Researcher: The site's most distinctive residue is the conserved serine that normally bears the phosphopantetheine arm of our target, an acyl carrier protein from Micromonosporaceae.

The target sequence is: MPQETSAARLRALAAEVFEVQPEEVTDRASFYEDLGVDSLQKVELVVRIERQLGVKLTDDEAAGMRDIGDAFAVLRSRGLSVGP

The starting design, a 74-residue minibinder, is: SRVIIKVYDEKGNELEVVYLADPEPDPSENYIEYYLAYMLKGEEKFGRVRVYDDGTYEVISPQGNVKIEVIIEN

This is the structural model for those sequences.
Amino acid sequence: MPQETSAARLRALAAEVFEVQPEEVTDRASFYEDLGVDSLQKVELVVRIERQLGVKLTDDEAAGMRDIGDAFAVLRSRGLSVGP
Amino acid sequence: SRVIIKVYDEKGNELEVVYLADPEPDPSENYIEYYLAYMLKGEEKFGRVRVYDDGTYEVISPQGNVKIEVIIEN
């Protein structure tokens, strides 16, 4: 199945889970250090990405995801189209 | 029922863990999957557990050398 999403959709999802504005979820904004995300919120983001995009992230990919830019990179490495 | 999940390192020390039940469980399945995050040796690790309707559980993908215990309180 074609699996595509957009950076805007992923930022909006992250912003919803993290309870911040989408504009705060910049590529380099660290989930823990810059956005004040806790581990439960990160777990929830991973689960929602898997559910909405039909992918299963490895535990290493989930653990190593420190900002939304990492999320884009992981999804693209899986062959998903991550547009603007 | 209440589900309590604990994670221990290889020395038996209890690790700080957070977990989330699958928010959209498959109604055709007889279990609820839980997603775990815990700190092992200063690194964030993930794991997955299935808790079945009959009160048993299965550890699916523990990351790292840990023991995962599930306690179901009725």

Modeller: All the structures and binding outcomes we discuss are computed, and none is measured. Each round is compared with the incumbent, the best design so far. Initially that is the starting design, which cannot be placed reliably on the target.

Researcher: What happens with D22R, in a binder loop?

Modeller: It ranks worse. The mutation reverses a negative charge, but neither version has a dependable pose, so contacts cannot explain the result.

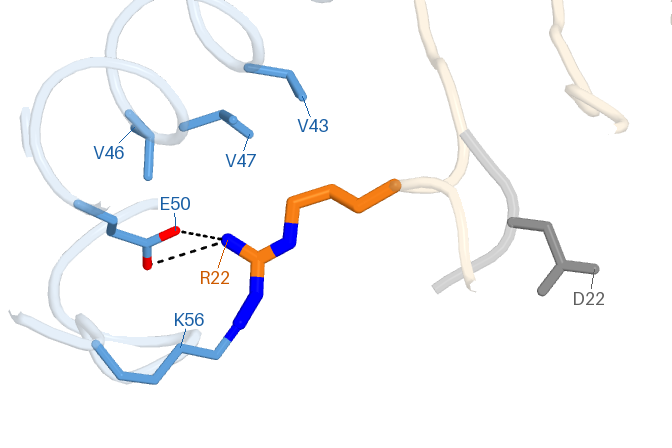
D22R, with the old binder laid onto the new pose, shows the old side chain in gray, the new in orange, and target V43, V46, V47, E50 and K56 in blue. Dashes in these pictures mark polar contacts in a single prediction; some don't hold up in repeat predictions, and the text doesn't count them.

Researcher: And E24D, in the same loop?

Modeller: That gives a poorer predicted binder. The charge stays and the side chain shortens, but the placement is still too uncertain to suggest a cause.

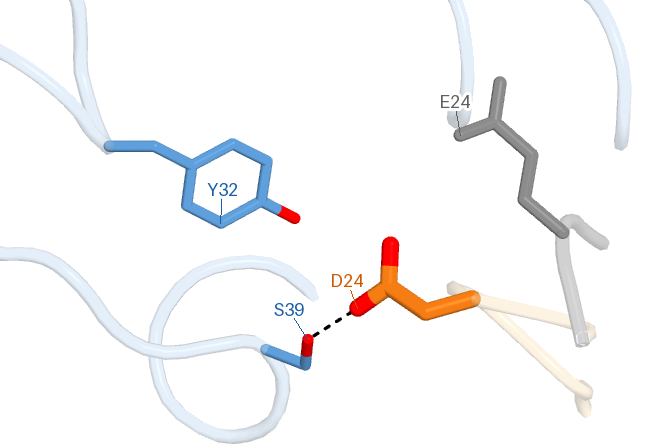
E24D is shown with target Y32 and S39, the old binder laid onto the new pose.

Researcher: What about Q63D, in another loop?

Modeller: It is predicted to be harmful. An acid replaces a neutral amide, again with no trustworthy interface to interpret. The starting design remains the incumbent.

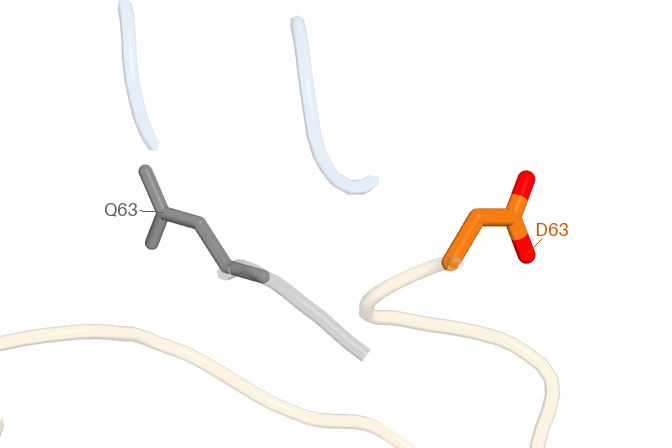
Q63D is shown with the old binder laid onto the new pose and no target residue near enough to draw.

Researcher: How does F46W fare, on the fourth strand?

Modeller: It ranks far better and becomes the incumbent. A credible pose now emerges, with the tryptophan against target K42, V43, V46, D59, A62 and A63. Its larger ring probably covers this patch of small hydrophobic groups and side-chain stems more fully than phenylalanine can, anchoring the binder.

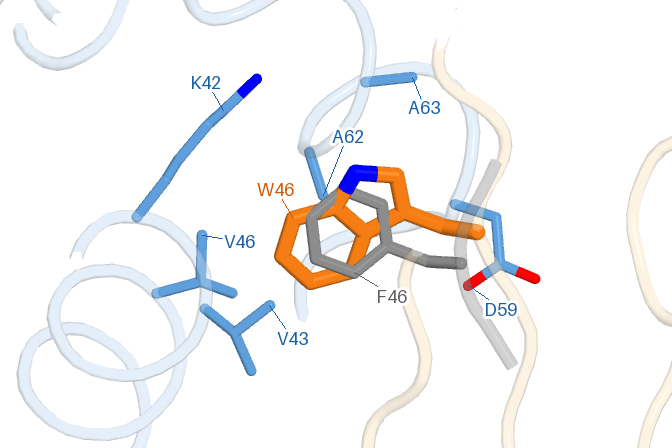
F46W is shown with target K42, V43, V46, D59, A62 and A63.

Researcher: What does Y35R do, on the third strand?

Modeller: It is expected to enhance affinity greatly, and it is kept. The tyrosine lies against target V47 and E50, hydrogen bonding to the latter. Arginine retains the V47 contact, forms salt bridges with target E50 and D59, and hydrogen bonds to the backbone of target L57. Its broad, positive tip seems well matched to this acidic spot.

Elsewhere, binder E24 engages target R51, and binder R48 settles against target K56 while losing its bridge to target D59. Binder E44 stops packing against target K42.

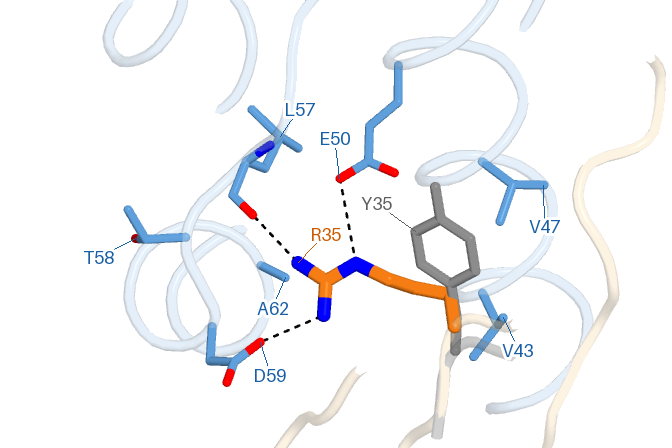
Y35R is shown with target V43, V47, E50, L57, T58, D59 and A62.

Researcher: And E33P, on that same strand?

Modeller: The variant is a far poorer predicted binder. The glutamate forms a salt bridge with target K56, whereas with proline the whole pose becomes uncertain. Losing the charge may be responsible, and proline could also disturb the strand.

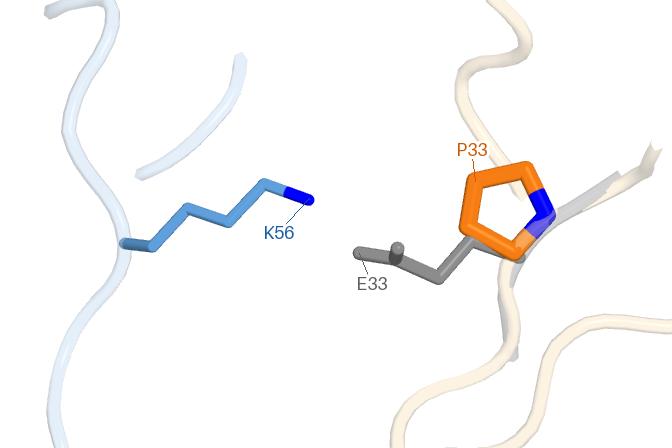
E33P is shown with target K56, the variant laid onto the earlier design's pose.

Researcher: What comes of R35K?

Modeller: It ranks far worse. Lysine touches target V46 and V47 and still pairs with target E50, but lacks arginine's links to target D59 and the L57 backbone. Binder R48 also loses interactions with target E50, K56 and L57. Positive charge alone appears insufficient: arginine's forked tip can donate hydrogen bonds over a wider span.

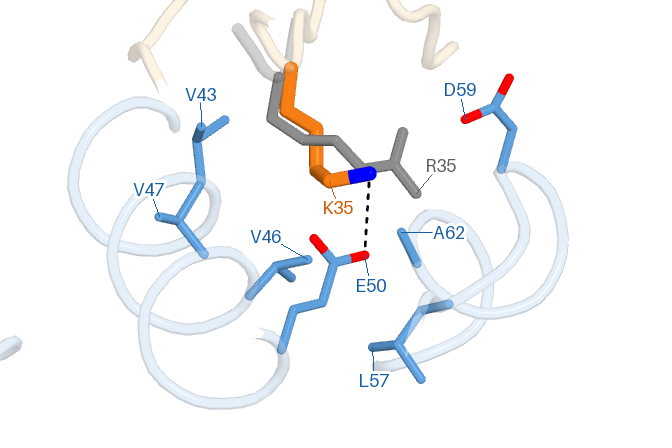
R35K is shown with target V43, V46, V47, E50, L57, D59 and A62.

Researcher: How about R48Y, on the fourth strand?

Modeller: This mutation is expected to reduce affinity. Although close to the like charge of target K56, the arginine bridges to target E50 and hydrogen bonds to the target's L57 backbone. Tyrosine preserves only the packing against K56, so the lost polar bonds probably outweigh any relief from repulsion.

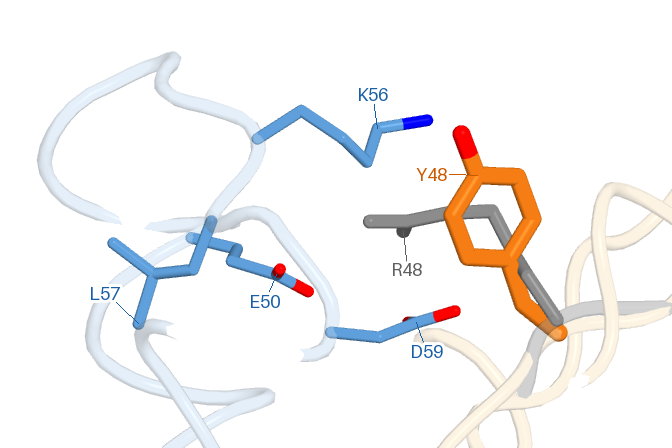
R48Y is shown with target E50, K56, L57 and D59.

Researcher: What does D22R do in the current incumbent?

Modeller: It ranks worse here too. The aspartate's salt bridge with target R51 gives way to a positive charge near target R51 and K56. Repulsion is the likely cost, even though the backbone of binder P23 picks up a hydrogen bond to R51.

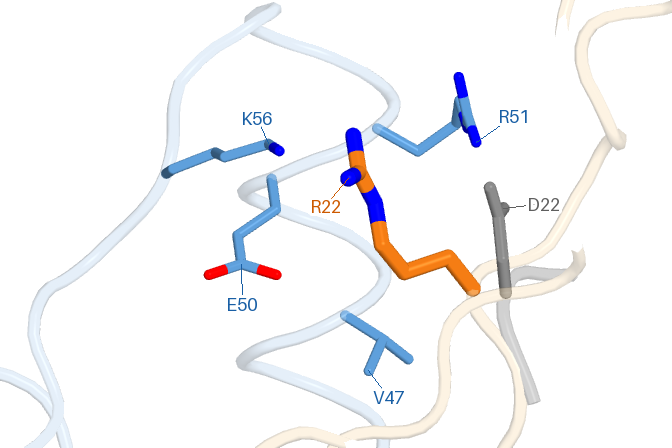
D22R is shown with target V47, E50, R51 and K56.

Researcher: And E44A, on the binder's fourth strand?

Modeller: That is predicted to be very harmful. The glutamate rests against target Y32, hydrogen bonds to it, and pairs with target K42. Alanine can form neither polar bond, and the binder no longer docks convincingly, suggesting that these bonds help fix its orientation.

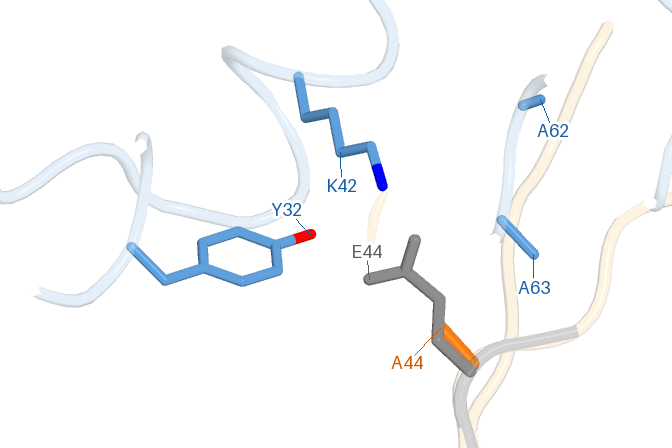
Binder E44A is shown with target Y32, K42, A62 and A63, the variant laid onto the earlier design's pose.

Researcher: What is the outcome for A37L, on the third strand?

Modeller: It is a better predicted binder, so A37L joins F46W and Y35R in the incumbent. Alanine only grazes target V43, while leucine packs against both V43 and target S39, the conserved serine. The added bulk plausibly fills a gap. Binder E44 also regains packing against target K42 and binder S61 hydrogen bonds to target D59, while binder Q63 lets go of target D59 and D60.

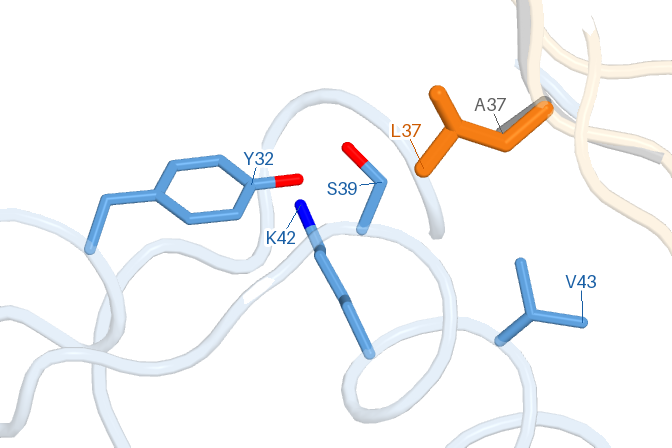
A37L is shown with target Y32, S39, K42 and V43.

Researcher: Where does R48E land?

Modeller: It ranks worse. Glutamate turns the like-charge encounter with target K56 into a salt bridge, but gives up arginine's bonds to target E50 and the L57 backbone. Binder R35 also now lies near the positive K56. Apparently the new pairing does not repay those costs.

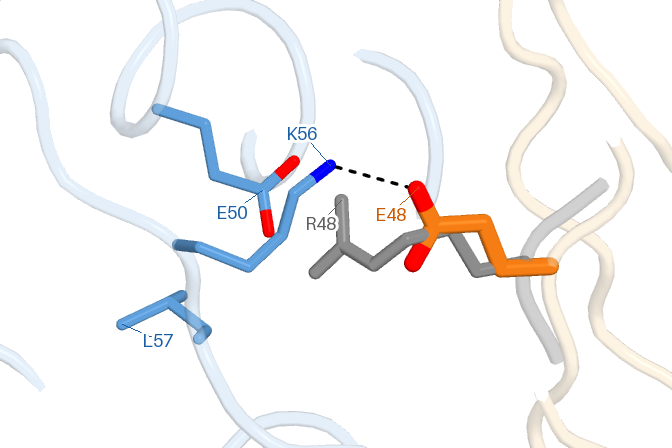
R48E is shown with target E50, K56 and L57.

Researcher: What about E33Q?

Modeller: Affinity is expected to fall sharply. Glutamine is about the size of glutamate but neutral, and the salt bridge to target K56 disappears with no lasting contact in its place. Binder R48 also leaves K56, and binder S61 loses its bond to target D59. Since glutamine suits a strand, this round and E33P together point to a need for the negative charge.

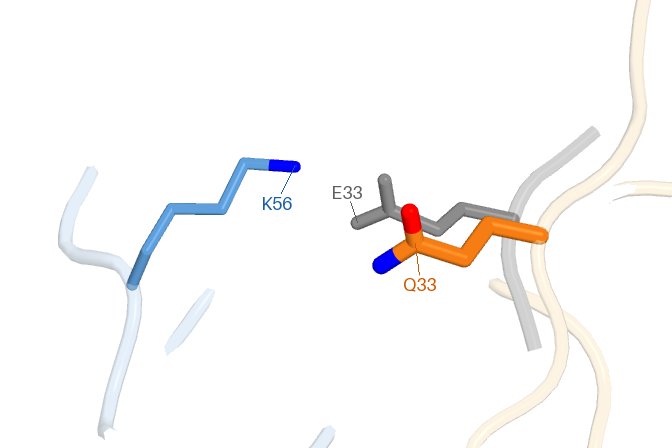
E33Q is shown with target K56.

Researcher: How does R48Y fare with binder L37 present?

Modeller: It ranks far worse. As before, tyrosine leans on target K56 without replacing the bonds to target E50 and L57. The contacts do not clearly explain why the penalty is larger against this incumbent.

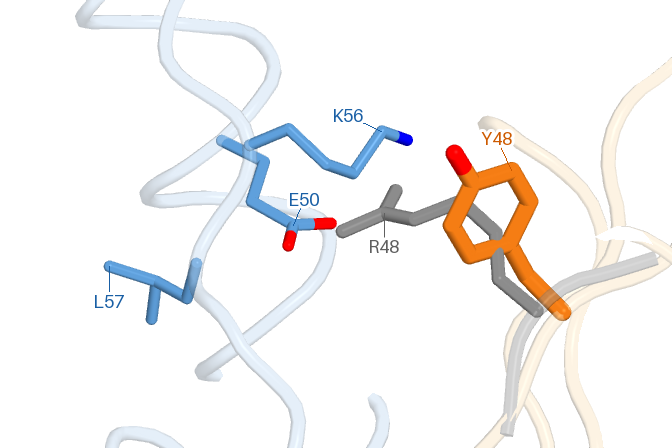
R48Y is shown with target E50, K56 and L57.

Researcher: And D22E, back in the loop?

Modeller: It is predicted to be harmless, ranking about level, and the incumbent stays. The longer acid keeps the bridge to target R51 and adds one to target K56, but approaches the negative target E50, while binder E24 loses its packing against R51. These effects may cancel. Taken with D22R, this suggests that charge matters more than length here.

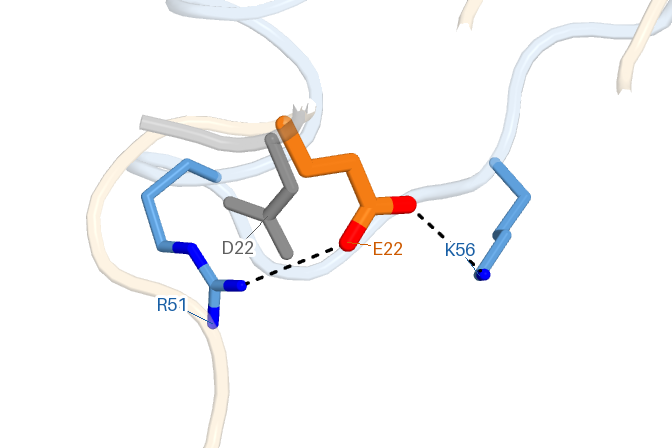
D22E is shown with target R51 and K56.

Researcher: What happens with Y19V, on the second strand?

Modeller: It makes a much poorer predicted binder. The tyrosine only brushes target L40 and V43, and valine makes no consistent contact, so direct interactions hardly explain the size of the drop. However, binder L20 shifts from target L40 to V47, binder R35 loses its packing against target V47, and binder R48 its packing against target K56. The tyrosine may help position the binding face.

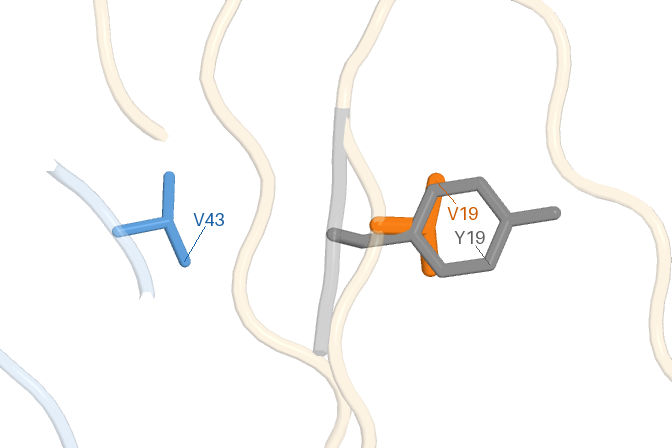
Y19V is shown with target V43.

Researcher: What does R35P give?

Modeller: A design that ranks worse. Proline still touches target V47 but has none of arginine's bonds to target E50, D59 or L57, which is probably the cost. Binder D22 also loses its bridge to target R51, though the backbone of binder P25 gains a hydrogen bond there. The contacts leave unexplained why proline costs less here than lysine does against the earlier incumbent.

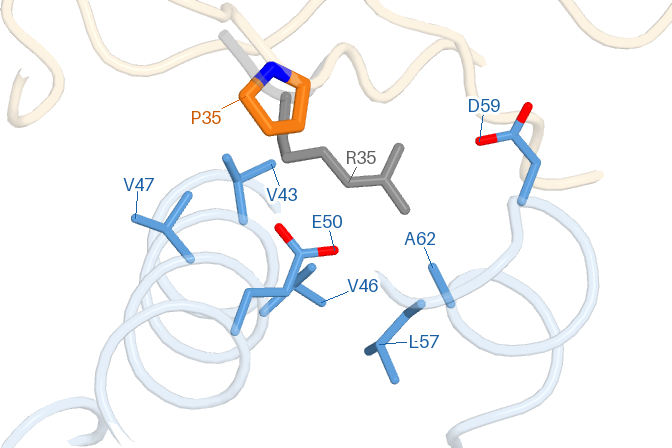
R35P is shown with target V43, V46, V47, E50, L57, D59 and A62.

Researcher: How about E24Y?

Modeller: The ranking is essentially unchanged, and the mutation is not carried forward. Either residue lies against target R51 and hydrogen bonds to it through the binder backbone, which may explain the tolerance. That need not extend to every side chain, given the result for E24D in the starting design.

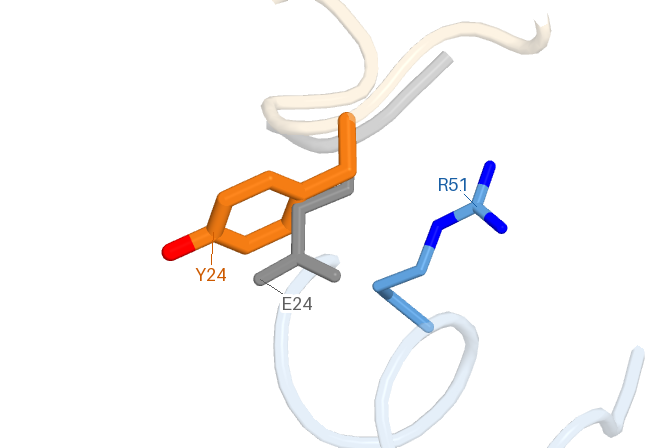
E24Y is shown with target R51.

Researcher: And L37V?

Modeller: It is predicted to be strongly harmful. Valine keeps contact with target V43 but no longer reaches target S39, and binder R48 loses its bridge to target E50 and its packing against target K56. As alanine also ranks below leucine, reach seems to matter as well as hydrophobicity.

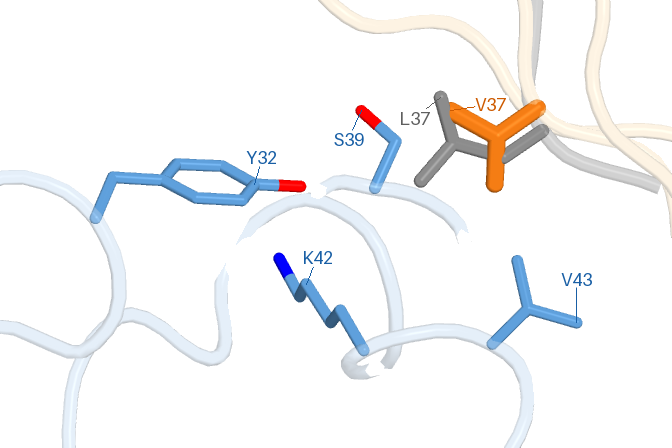
L37V is shown with target Y32, S39, K42 and V43.

Researcher: Which design is best overall?

Modeller: The one carrying Y35R+A37L+F46W. It ranks far better than the start, and its interface is predicted with confidence.

Its sequence is: SRVIIKVYDEKGNELEVVYLADPEPDPSENYIEYRLLYMLKGEEKWGRVRVYDDGTYEVISPQGNVKIEVIIEN

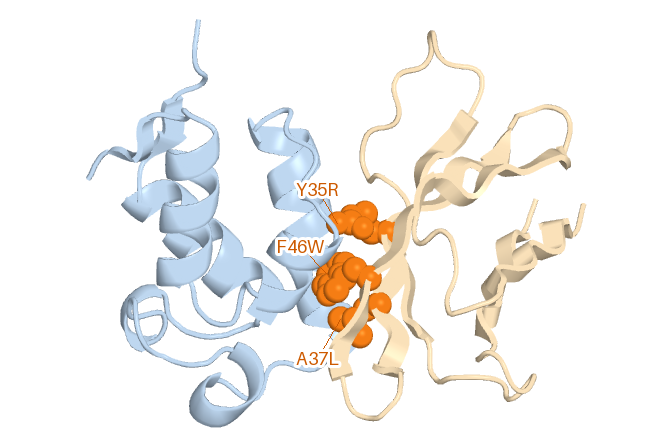
The whole final complex shows the target in pale blue, the binder in pale orange, and side chains that differ from the start as orange spheres.

Researcher: So what does this target want from a binder?

Modeller: The predictions favor a sheet that covers the target's exposed hydrophobic helix surface, with matching charges around it. That means a large aromatic, tryptophan, at binder position 46, against target V43, V46, A62 and A63, and a leucine at binder position 37 that reaches target S39 and V43. Binder V18, L20 and P23 extend the cover, though no round tests them.

Among the charges, the predictions favor arginine at binder positions 35 and 48, both engaging target E50 and the L57 backbone, with the former also reaching target D59. They favor acids at binder positions 22, 33 and 44, facing target R51, K56 and K42 respectively. Binder Y19 appears worth keeping despite its slight contact, while position 22 accepts either acid and position 24 accepts tyrosine.

The changes they disfavor are neutralizing or reversing those paired charges, substituting lysine for binder R35, shortening binder L37, and putting proline at the contact positions of the third strand.